User: What is the target?

Reply: A NirD/YgiW/YdeI family stress tolerance protein from Rahnella, or possibly one domain of it.

User: Here is its sequence: MVKKSALLIMLFPMFALANHSHTREVTVAQAKTLRDDARVMLTGKIISYAGDDDRYWFQDSTGKIRIDVDDDDDDDERRLIGKTVHIIGDVDKDDGRVEIDVDHVVVGN

And the starting antibody Fv: VH: QVQLQHSGGGLEQPGGSLRISCAASGFIFSSYTMSWVRQAPGKGLQWVSTIYGDSSTTHYADSVRGRFTVSRDTSKNMVYLQMNSLRVEDTALYYCVKVDVINEFWGQGTLVTVSS VL: DIQMTQSPATLSVSPGETVTLSCRASQSVEGLLAWYRHKAGQAPMILVSGASLRASGAPARFSGSGYGTEFTLTITSLQSEDFAVYYCLQSYDDVDTFGQGTKVEVK

The two are predicted to dock like this:
């Protein structure tokens, strides 16, 4: 069996993987340089609330960025703070500010 | 377990230079932002500098900008602070910090003394 | 720069008491506020991040609250190791700023 010493296996449902065939895995710093509406995936931690409307501060080793999470279950959103997550969404540039409109969140370790 | 081992502190004259170092182990070094924080004798904590995991994004406190340079060497798991044009007010215990939202870790610090 | 003001400057209390420490920001830092305990001769220890998220090694007697400009740290049932200096830190902008500290000392 297996030398998977360098392989990171990300376990998404097959449908989610197919939907993200053009998704770029980027850092926070890289995401801030991309065009409006660019489709991205990031890995990092949710560090605090960023207002009252399902927004959070998301941080990786390259910086922090506001994210807007569209979630049908408010209890799941509140339990994200402090968690390492994989997020998938679109870059949203408005008024000189950059954030990510997140439509998929997977809790990591 | 996470370890942050300091080295390079000592005594310098005003206008001199010194490089202090922090050796990291027990975590994936490139996955974490690192910071320097200092405490002058009898004073509170003061943030000095931050270097992100990509090694190219850095930030500095106004009091050190232009004089201090933070850098990291991922092949050696080292963080450095190059301190130029030293002033008496730079005298402090300098801490290396592994920045993390819930598992932040601080080294024991290294003393830098600037006096004529 | 965002200025962080802590109160009181010094608090004299007995072991077993409950205390509340305050931190005020000169402008909103949203929830990007951390609390640290700093015992003499030791490295600082993070207690709370994100205003209210208790750090992994922090004892359960510590709790943080606040958003925007006003923040508190509550310590229930003070232990001997809690007689120390406490700092808040904002990390909202690119320049992190500590408050000046609150010294908690034995009465």
């Amino acid at each position: 069996m297996v030398k998977k010493s360098a392989l990171l296996i990300m376990l998404f449902p097959m449908f989610a993987l197919a939907n993200h065939s053009h998704t770029r895995e980027v850092t926070v710093a890289q995401a801030k340089t991309l065009r409006d509406d660019a489709r991205v995936m990031l890995t990092g931690k949710i560090i605090s609330y960023a207002g009252d409307d399902d927004r959070y501060w998301f941080q990786d080793s390259t910086g922090k960025i506001r994210i807007d999470v569209d979630d049908d279950d408010d209890d799941d959103e509140r339990r994200l703070i402090g968690k390492t997550v994989h997020i998938i969404g679109d870059v949203d540039k408005d008024d000189g500010r950059v954030e990510i409109d997140v439509d998929h969140v997977v809790v990591g370790n | 377990q996470v370890q942050l081992q300091h080295s390079g502190g000592g005594l310098e004259q005003p206008g001199g230079s010194l490089r202090i170092s922090c050796a990291a182990s027990g975590f994936i070094f490139s996955s974490y932002t690192m910071s320097w924080v200092r405490q002058a004798p009898g004073k509170g904590l003061q943030w000095v500098s931050t270097i992100y995991g990509d090694s190219s994004t850095t930030h500095y406190a106004d009091s050190v900008r232009g004089r201090f340079t933070v850098s990291r060497d991922t092949s050696k798991n080292m963080v450095y602070l190059q301190m130029n044009s030293l002033r008496v007010e730079d005298t402090a215990l300098y801490y290396c910090v592994k920045v993390d939202v819930i598992n932040e870790f601080w080294g024991q610090g290294t003393l830098v003394t600037v006096s004529s | 720069d965002i200025q962080m003001t802590q109160s009181p400057a010094t608090l004299s209390v007995s072991p077993g008491e409950t205390v509340t420490l305050s931190c005020r920001a000169s402008q909103s830092v949203e929830g990007l506020l951390a609390w640290y305990r700093h015992k003499a001769g030791q490295a600082p220890m993070i207690l709370v991040s994100g205003a209210s998220l208790r750090a992994s090694g922090a004892p359960a007697r510590f709790s943080g609250s606040g958003y925007g400009t006003e923040f508190t740290l509550t310590i229930t049932s003070l232990q001997s190791e809690d007689f120390a200096v406490y700092y808040c830190l904002q990390s909202y902008d690119d320049v992190d700023t500590f408050g000046q500290g609150t010294k908690v000392e034995v009465k």

Where is the site?

Reply: Mainly on strands spanning Lys45 to Tyr49 and Trp57 to Arg66, with adjoining loops and Ile81 and Gly82. Target residues carry no prefix, while H: and L: mark the binder's heavy and light chains, each numbered sequentially. All structures and binding outcomes here come from prediction, not measurement.

User: L:Gly31 lightly brushes Ser48 and Tyr49. Does L:Gly31Tyr at least match the starting design?

Reply: No, it is predicted to fall far short. No reliable pose emerges, perhaps because a ring cannot fit so near the strand.

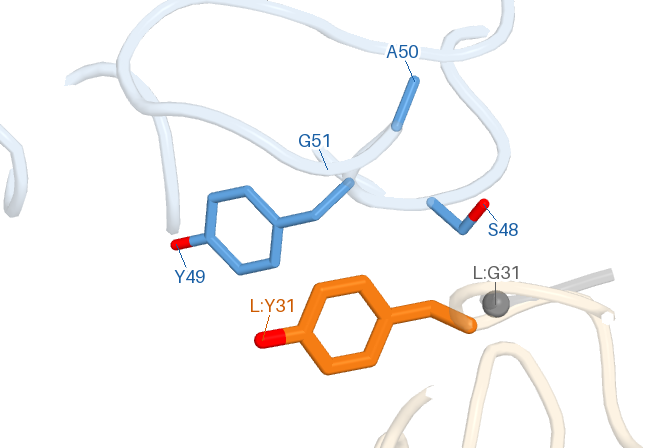
L:Gly31Tyr beside Ser48 and Tyr49, with old side chains gray, new ones orange and the target blue. These views use one predicted model apiece and draw its polar contacts as dashes; the text follows the consensus of the predictions, so the two can differ.

User: H:Val99 grazes Gln59. Is H:Val99Glu predicted to bind less well than the starting design?

Reply: No, better binding is predicted, making this the best design so far. The glutamate only skims Ser61, and H:Val101 loses contact with Ile47, so the contacts don't explain the gain.

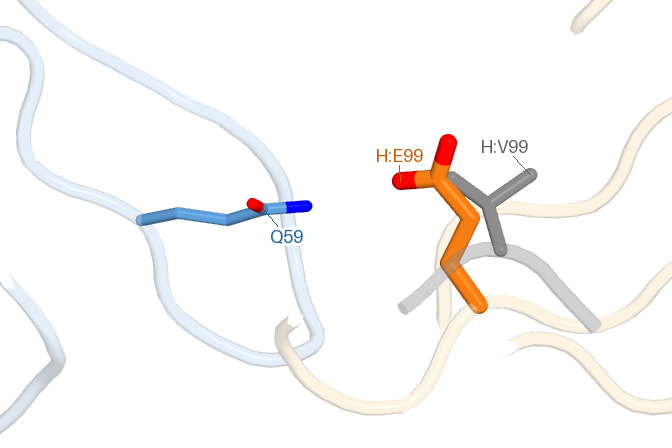
H:Val99Glu near Gln59, with the old binder overlaid on the new pose.

User: H:Tyr52 grazes Thr62. L:Glu30 touches Ala50, hydrogen-bonds to Trp57 and forms a salt bridge with Arg66. L:Leu32 rests against Ile47, Trp57 and Lys64. What are H:Tyr52Ser, L:Glu30Val and L:Leu32Asp together likely to do?

Reply: They are expected to diminish binding greatly, with no dependable pose. Losing a salt bridge or putting charge on a greasy patch could each hurt, but the changes can't be separated.

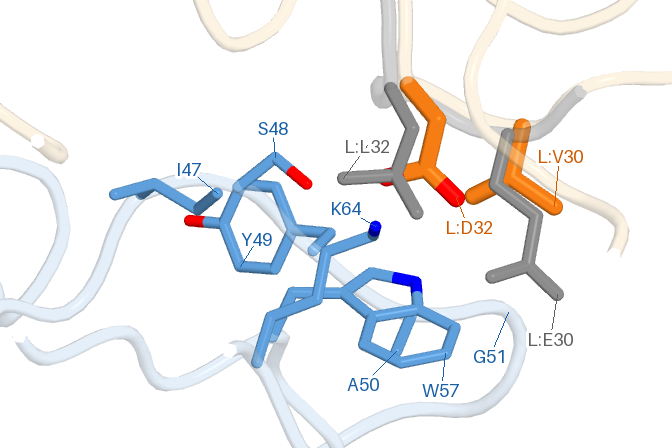
L:Leu32Asp and L:Glu30Val near Ile47 and Trp57, overlaid on the earlier pose.

User: H:Ile102 lies against Lys45. What does H:Ile102Arg do to predicted affinity?

Reply: It reduces predicted affinity. The arginine scarcely reaches Gly82. H:Tyr52 and H:Gly53 gain contacts along Ser61 to Gly63, while H:Tyr32 and H:Thr33 lose theirs. Positive charge near Lys45 may be unwelcome in this setting.

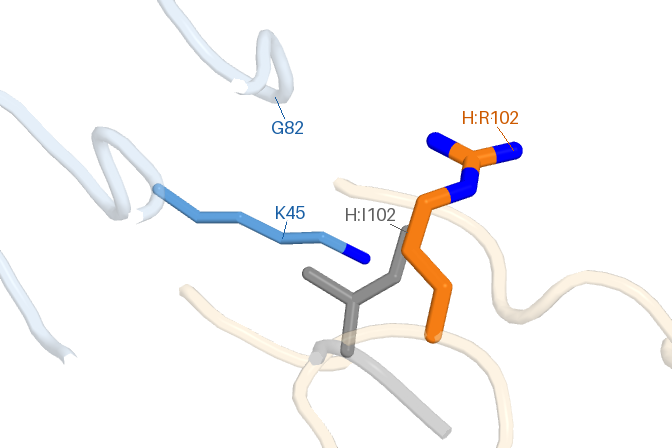
H:Ile102Arg near Lys45 and Gly82, with the old binder overlaid on the new pose.

User: Evaluate L:Glu30Lys, which replaces the partner of Trp57 and Arg66.

Reply: Predicted affinity decreases sharply, and the pose becomes uncertain. Lysine cannot keep the salt bridge and probably repels Arg66.

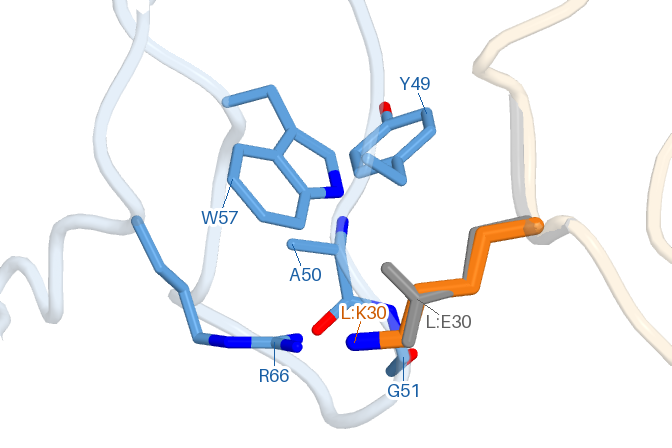
L:Glu30Lys near Trp57 and Arg66, overlaid on the earlier pose.

User: Assess whether L:Leu32Lys, at the contact with Ile47, Trp57 and Lys64, gains or loses predicted affinity.

Reply: It is expected to lose a great deal, with no credible pose. Burying a charge against nonpolar surface, beside Lys64, is probably costly.

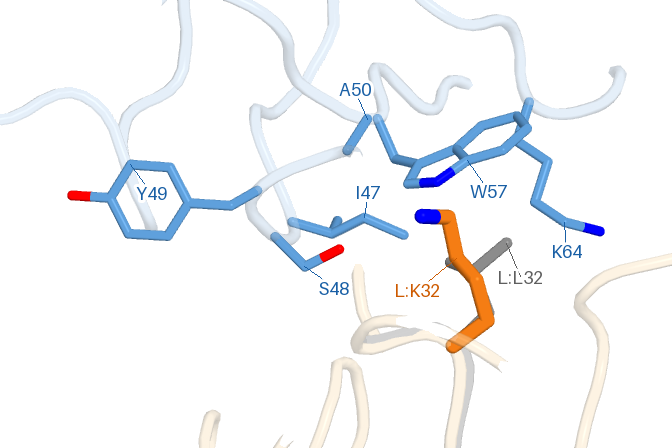
L:Leu32Lys near Ile47, Trp57 and Lys64, overlaid on the earlier pose.

User: H:Thr33 hydrogen-bonds to the backbone of Ser61 and Thr62, H:Ile102 touches Lys45, and L:Leu53 touches Ile47 and Gly82. Does combining H:Thr33Ile, H:Ile102Arg and L:Leu53Ile at least match the best design so far?

Reply: Yes, it is predicted to surpass it, and all three changes carry forward. The pose shifts: H:Ile33 meets Gln59 and Ser61, H:Arg102 hydrogen-bonds to the Gly82 backbone, and L:Ile53 covers Ile81 and Gly82. H:Tyr52 settles along Ser61 to Gly63, though a few contacts elsewhere vanish. Since the arginine hurt alone, its companions may compensate for it or reposition it, but no single change can be credited.

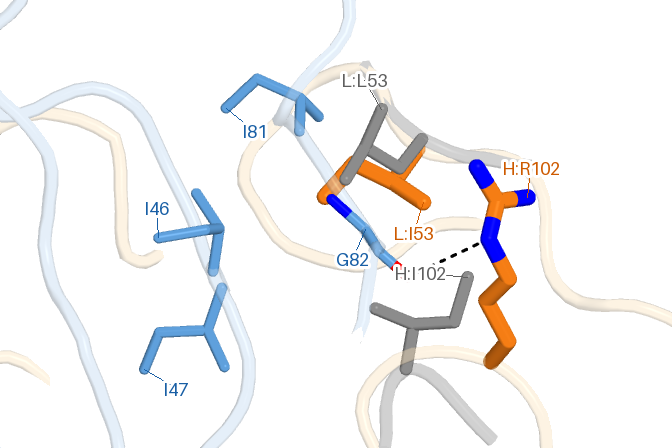
L:Leu53Ile and H:Ile102Arg near Ile81 and Gly82, with the old binder overlaid on the new pose.

User: L:Ser91 hydrogen-bonds to Lys64 through its backbone. Is L:Ser91Pro expected to bind less well than the best design so far?

Reply: No, comparable binding is predicted, and serine stays. Proline keeps that bond, which suggests the side chain matters little.

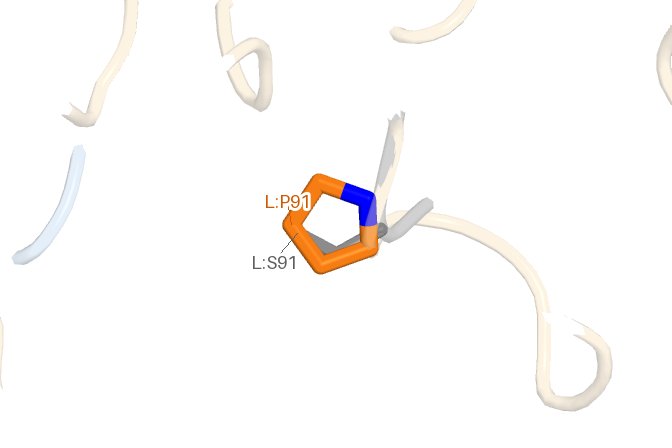
L:Ser91Pro, with no target residue close enough to draw.

User: H:Gly53 has a backbone hydrogen bond with Ser61, H:Asp100 a salt bridge with Lys45, and L:Leu32 still meets Ile47, Trp57 and Lys64. What are H:Gly53Leu, H:Asp100Asn and L:Leu32Trp likely to do?

Reply: They are predicted to weaken binding severely, leaving no trustworthy pose. Added bulk at two close contacts and the lost charge are all plausible causes.

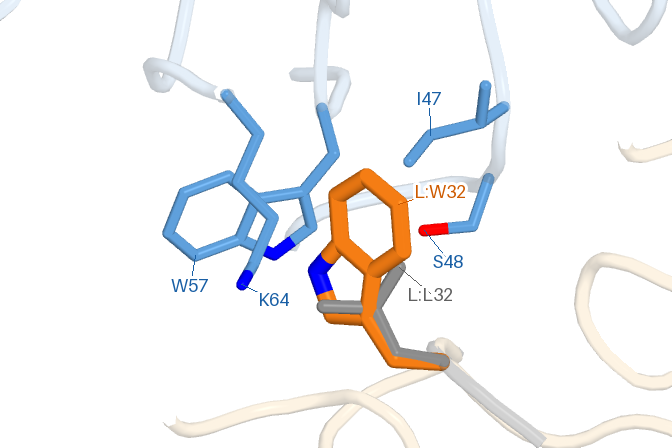
L:Leu32Trp near Ile47, Trp57 and Lys64, overlaid on the earlier pose.

User: What does L:Glu30Tyr do to predicted affinity, given the glutamate's bonds to Trp57 and Arg66?

Reply: It sharply reduces predicted affinity, with no settled pose. Tyrosine can hydrogen-bond, but lacks the negative charge that Arg66 seems to need.

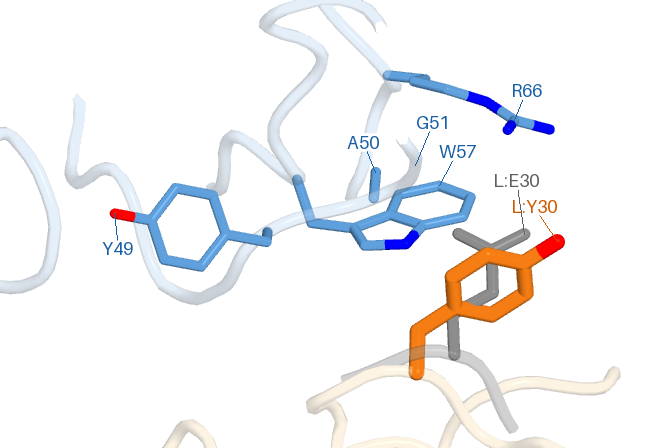
L:Glu30Tyr near Trp57 and Arg66.

User: L:Asp96 has no lasting contact with the target. Evaluate L:Asp96Tyr.

Reply: Predicted affinity increases, making this the best design so far. Tyrosine makes no lasting contact either, and H:Tyr52 loses Ser61. The contacts offer no explanation, though an indirect effect on the binder's loops is possible.

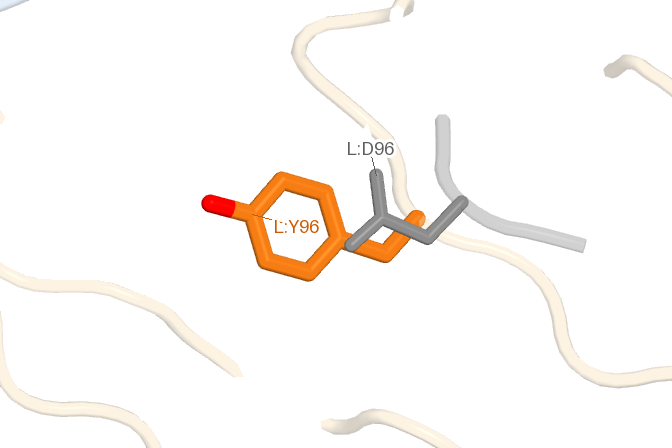
L:Asp96Tyr, with no target residue close enough to draw.

User: Assess L:Gly31Ser, where glycine just brushes Ser48 and Tyr49.

Reply: It is expected to lose much affinity. Serine hydrogen-bonds to Ser48 and the Tyr49 backbone, and further bonds form elsewhere, but H:Ile33, H:Val101 and L:Leu32 lose packing against Gln59, Lys45 and Ser48, respectively. As with tyrosine, a side chain here may disturb the fit, which extra hydrogen bonds need not repay.

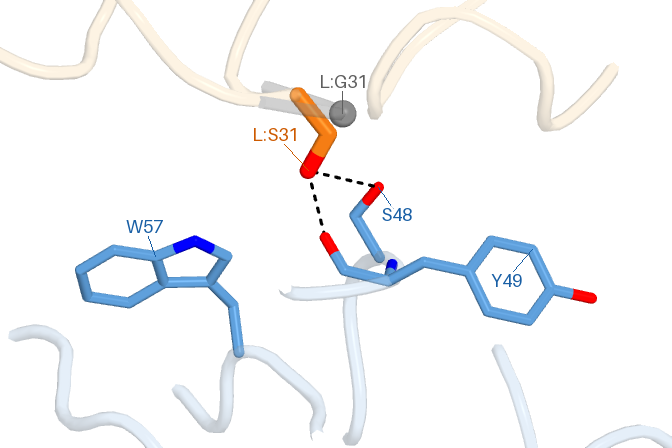
L:Gly31Ser beside Ser48 and Tyr49.

User: Does L:Glu30Leu, replacing the glutamate bonded to Trp57 and Arg66, keep up with the best design so far?

Reply: No, predicted binding falls far short, without a convincing pose. Leucine is similar in size but can form neither bond, again pointing to the carboxylate.

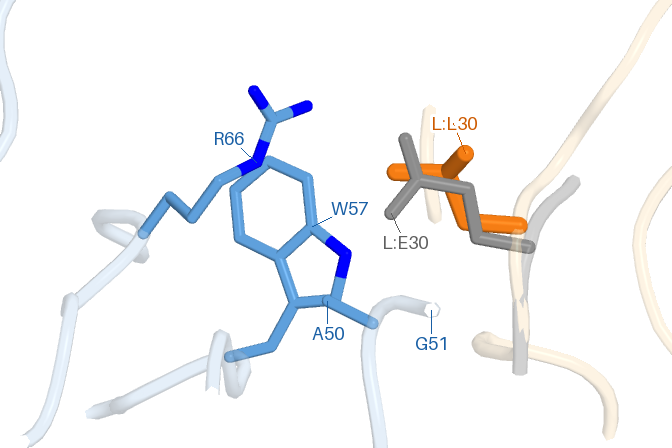
L:Glu30Leu near Trp57 and Arg66.

User: H:Tyr32 grazes Lys45 and Ser61, H:Arg102 bonds to the Gly82 backbone, and L:Gly50 skims Ile47 and Ser48. Is a design with H:Tyr32Asp, H:Arg102Ser and L:Gly50Leu predicted to bind less well than the best design so far?

Reply: Yes, much weaker binding is predicted, and no firm pose appears. Leucine may crowd the strand and serine may not reach Gly82, but none of the changes is isolated.

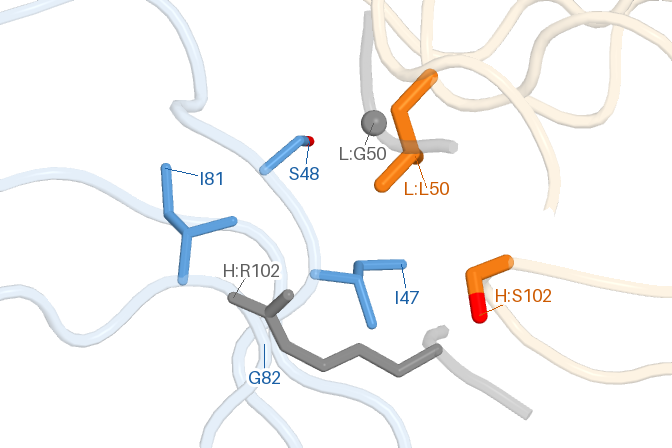
L:Gly50Leu and H:Arg102Ser near Ile47, Ser48 and Gly82.

User: H:Tyr52 lies on Thr62 and Gly63, L:Gly31 brushes Ser48 and Tyr49, and L:Leu32 contacts Ile47, Ser48, Trp57 and Lys64. What are H:Tyr52Ser, L:Gly31Asn and L:Leu32Val likely to do?

Reply: They are expected to diminish binding greatly, with no reliable pose. Earlier designs make replacing the glycine suspect, though the two smaller side chains could also sacrifice packing.

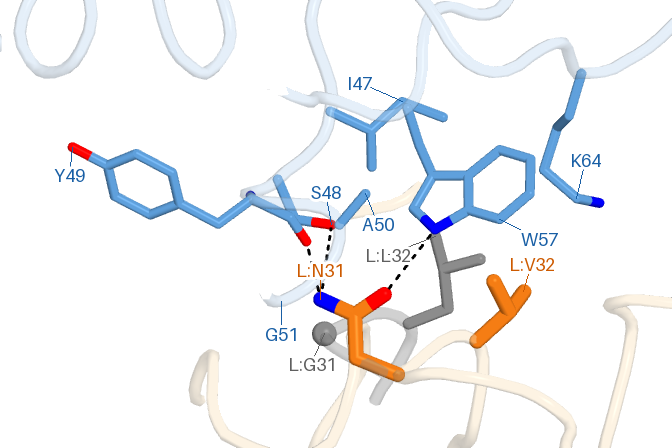
L:Leu32Val and L:Gly31Asn near Ile47, Ser48, Tyr49 and Trp57.

User: Which design is best overall?

Reply: The one carrying H:Thr33Ile, H:Val99Glu, H:Ile102Arg, L:Leu53Ile and L:Asp96Tyr. It has a confidently modelled interface and is predicted to bind far better than the start.

Its sequence is: VH: QVQLQHSGGGLEQPGGSLRISCAASGFIFSSYIMSWVRQAPGKGLQWVSTIYGDSSTTHYADSVRGRFTVSRDTSKNMVYLQMNSLRVEDTALYYCVKEDVRNEFWGQGTLVTVSS VL: DIQMTQSPATLSVSPGETVTLSCRASQSVEGLLAWYRHKAGQAPMILVSGASIRASGAPARFSGSGYGTEFTLTITSLQSEDFAVYYCLQSYDDVYTFGQGTKVEVK

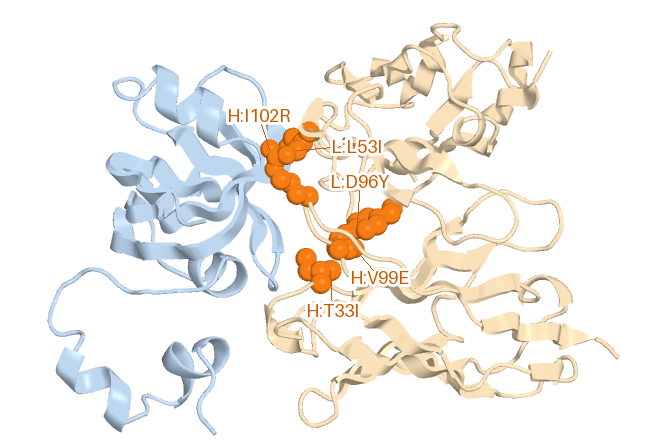
The final complex, target pale blue and binder pale orange, with changed side chains as orange spheres.

User: What does this target want from a binder?

Reply: The predictions most clearly favor keeping three light-chain residues: negatively charged L:Glu30 against Trp57 and Arg66, tiny L:Gly31 beside Ser48 and Tyr49, and medium-sized, nonpolar L:Leu32 on Ile47, Trp57 and Lys64. Around them, aromatic L:Tyr67 covers Tyr49 to Gly51, and L:Tyr92 meets Trp57.

With less direct evidence, they favor acidic H:Asp100 at Lys45, H:Ile33, H:Tyr52 and H:Gly53 along Gln59 to Gly63, and nonpolar H:Val101 and L:Ile53 near Gly82. H:Glu99 and L:Tyr96 help for unclear reasons, while H:Arg102 is favored only in combination.

They argue against removing the negative charge at L:Glu30, adding any side chain at L:Gly31, or putting charge at L:Leu32.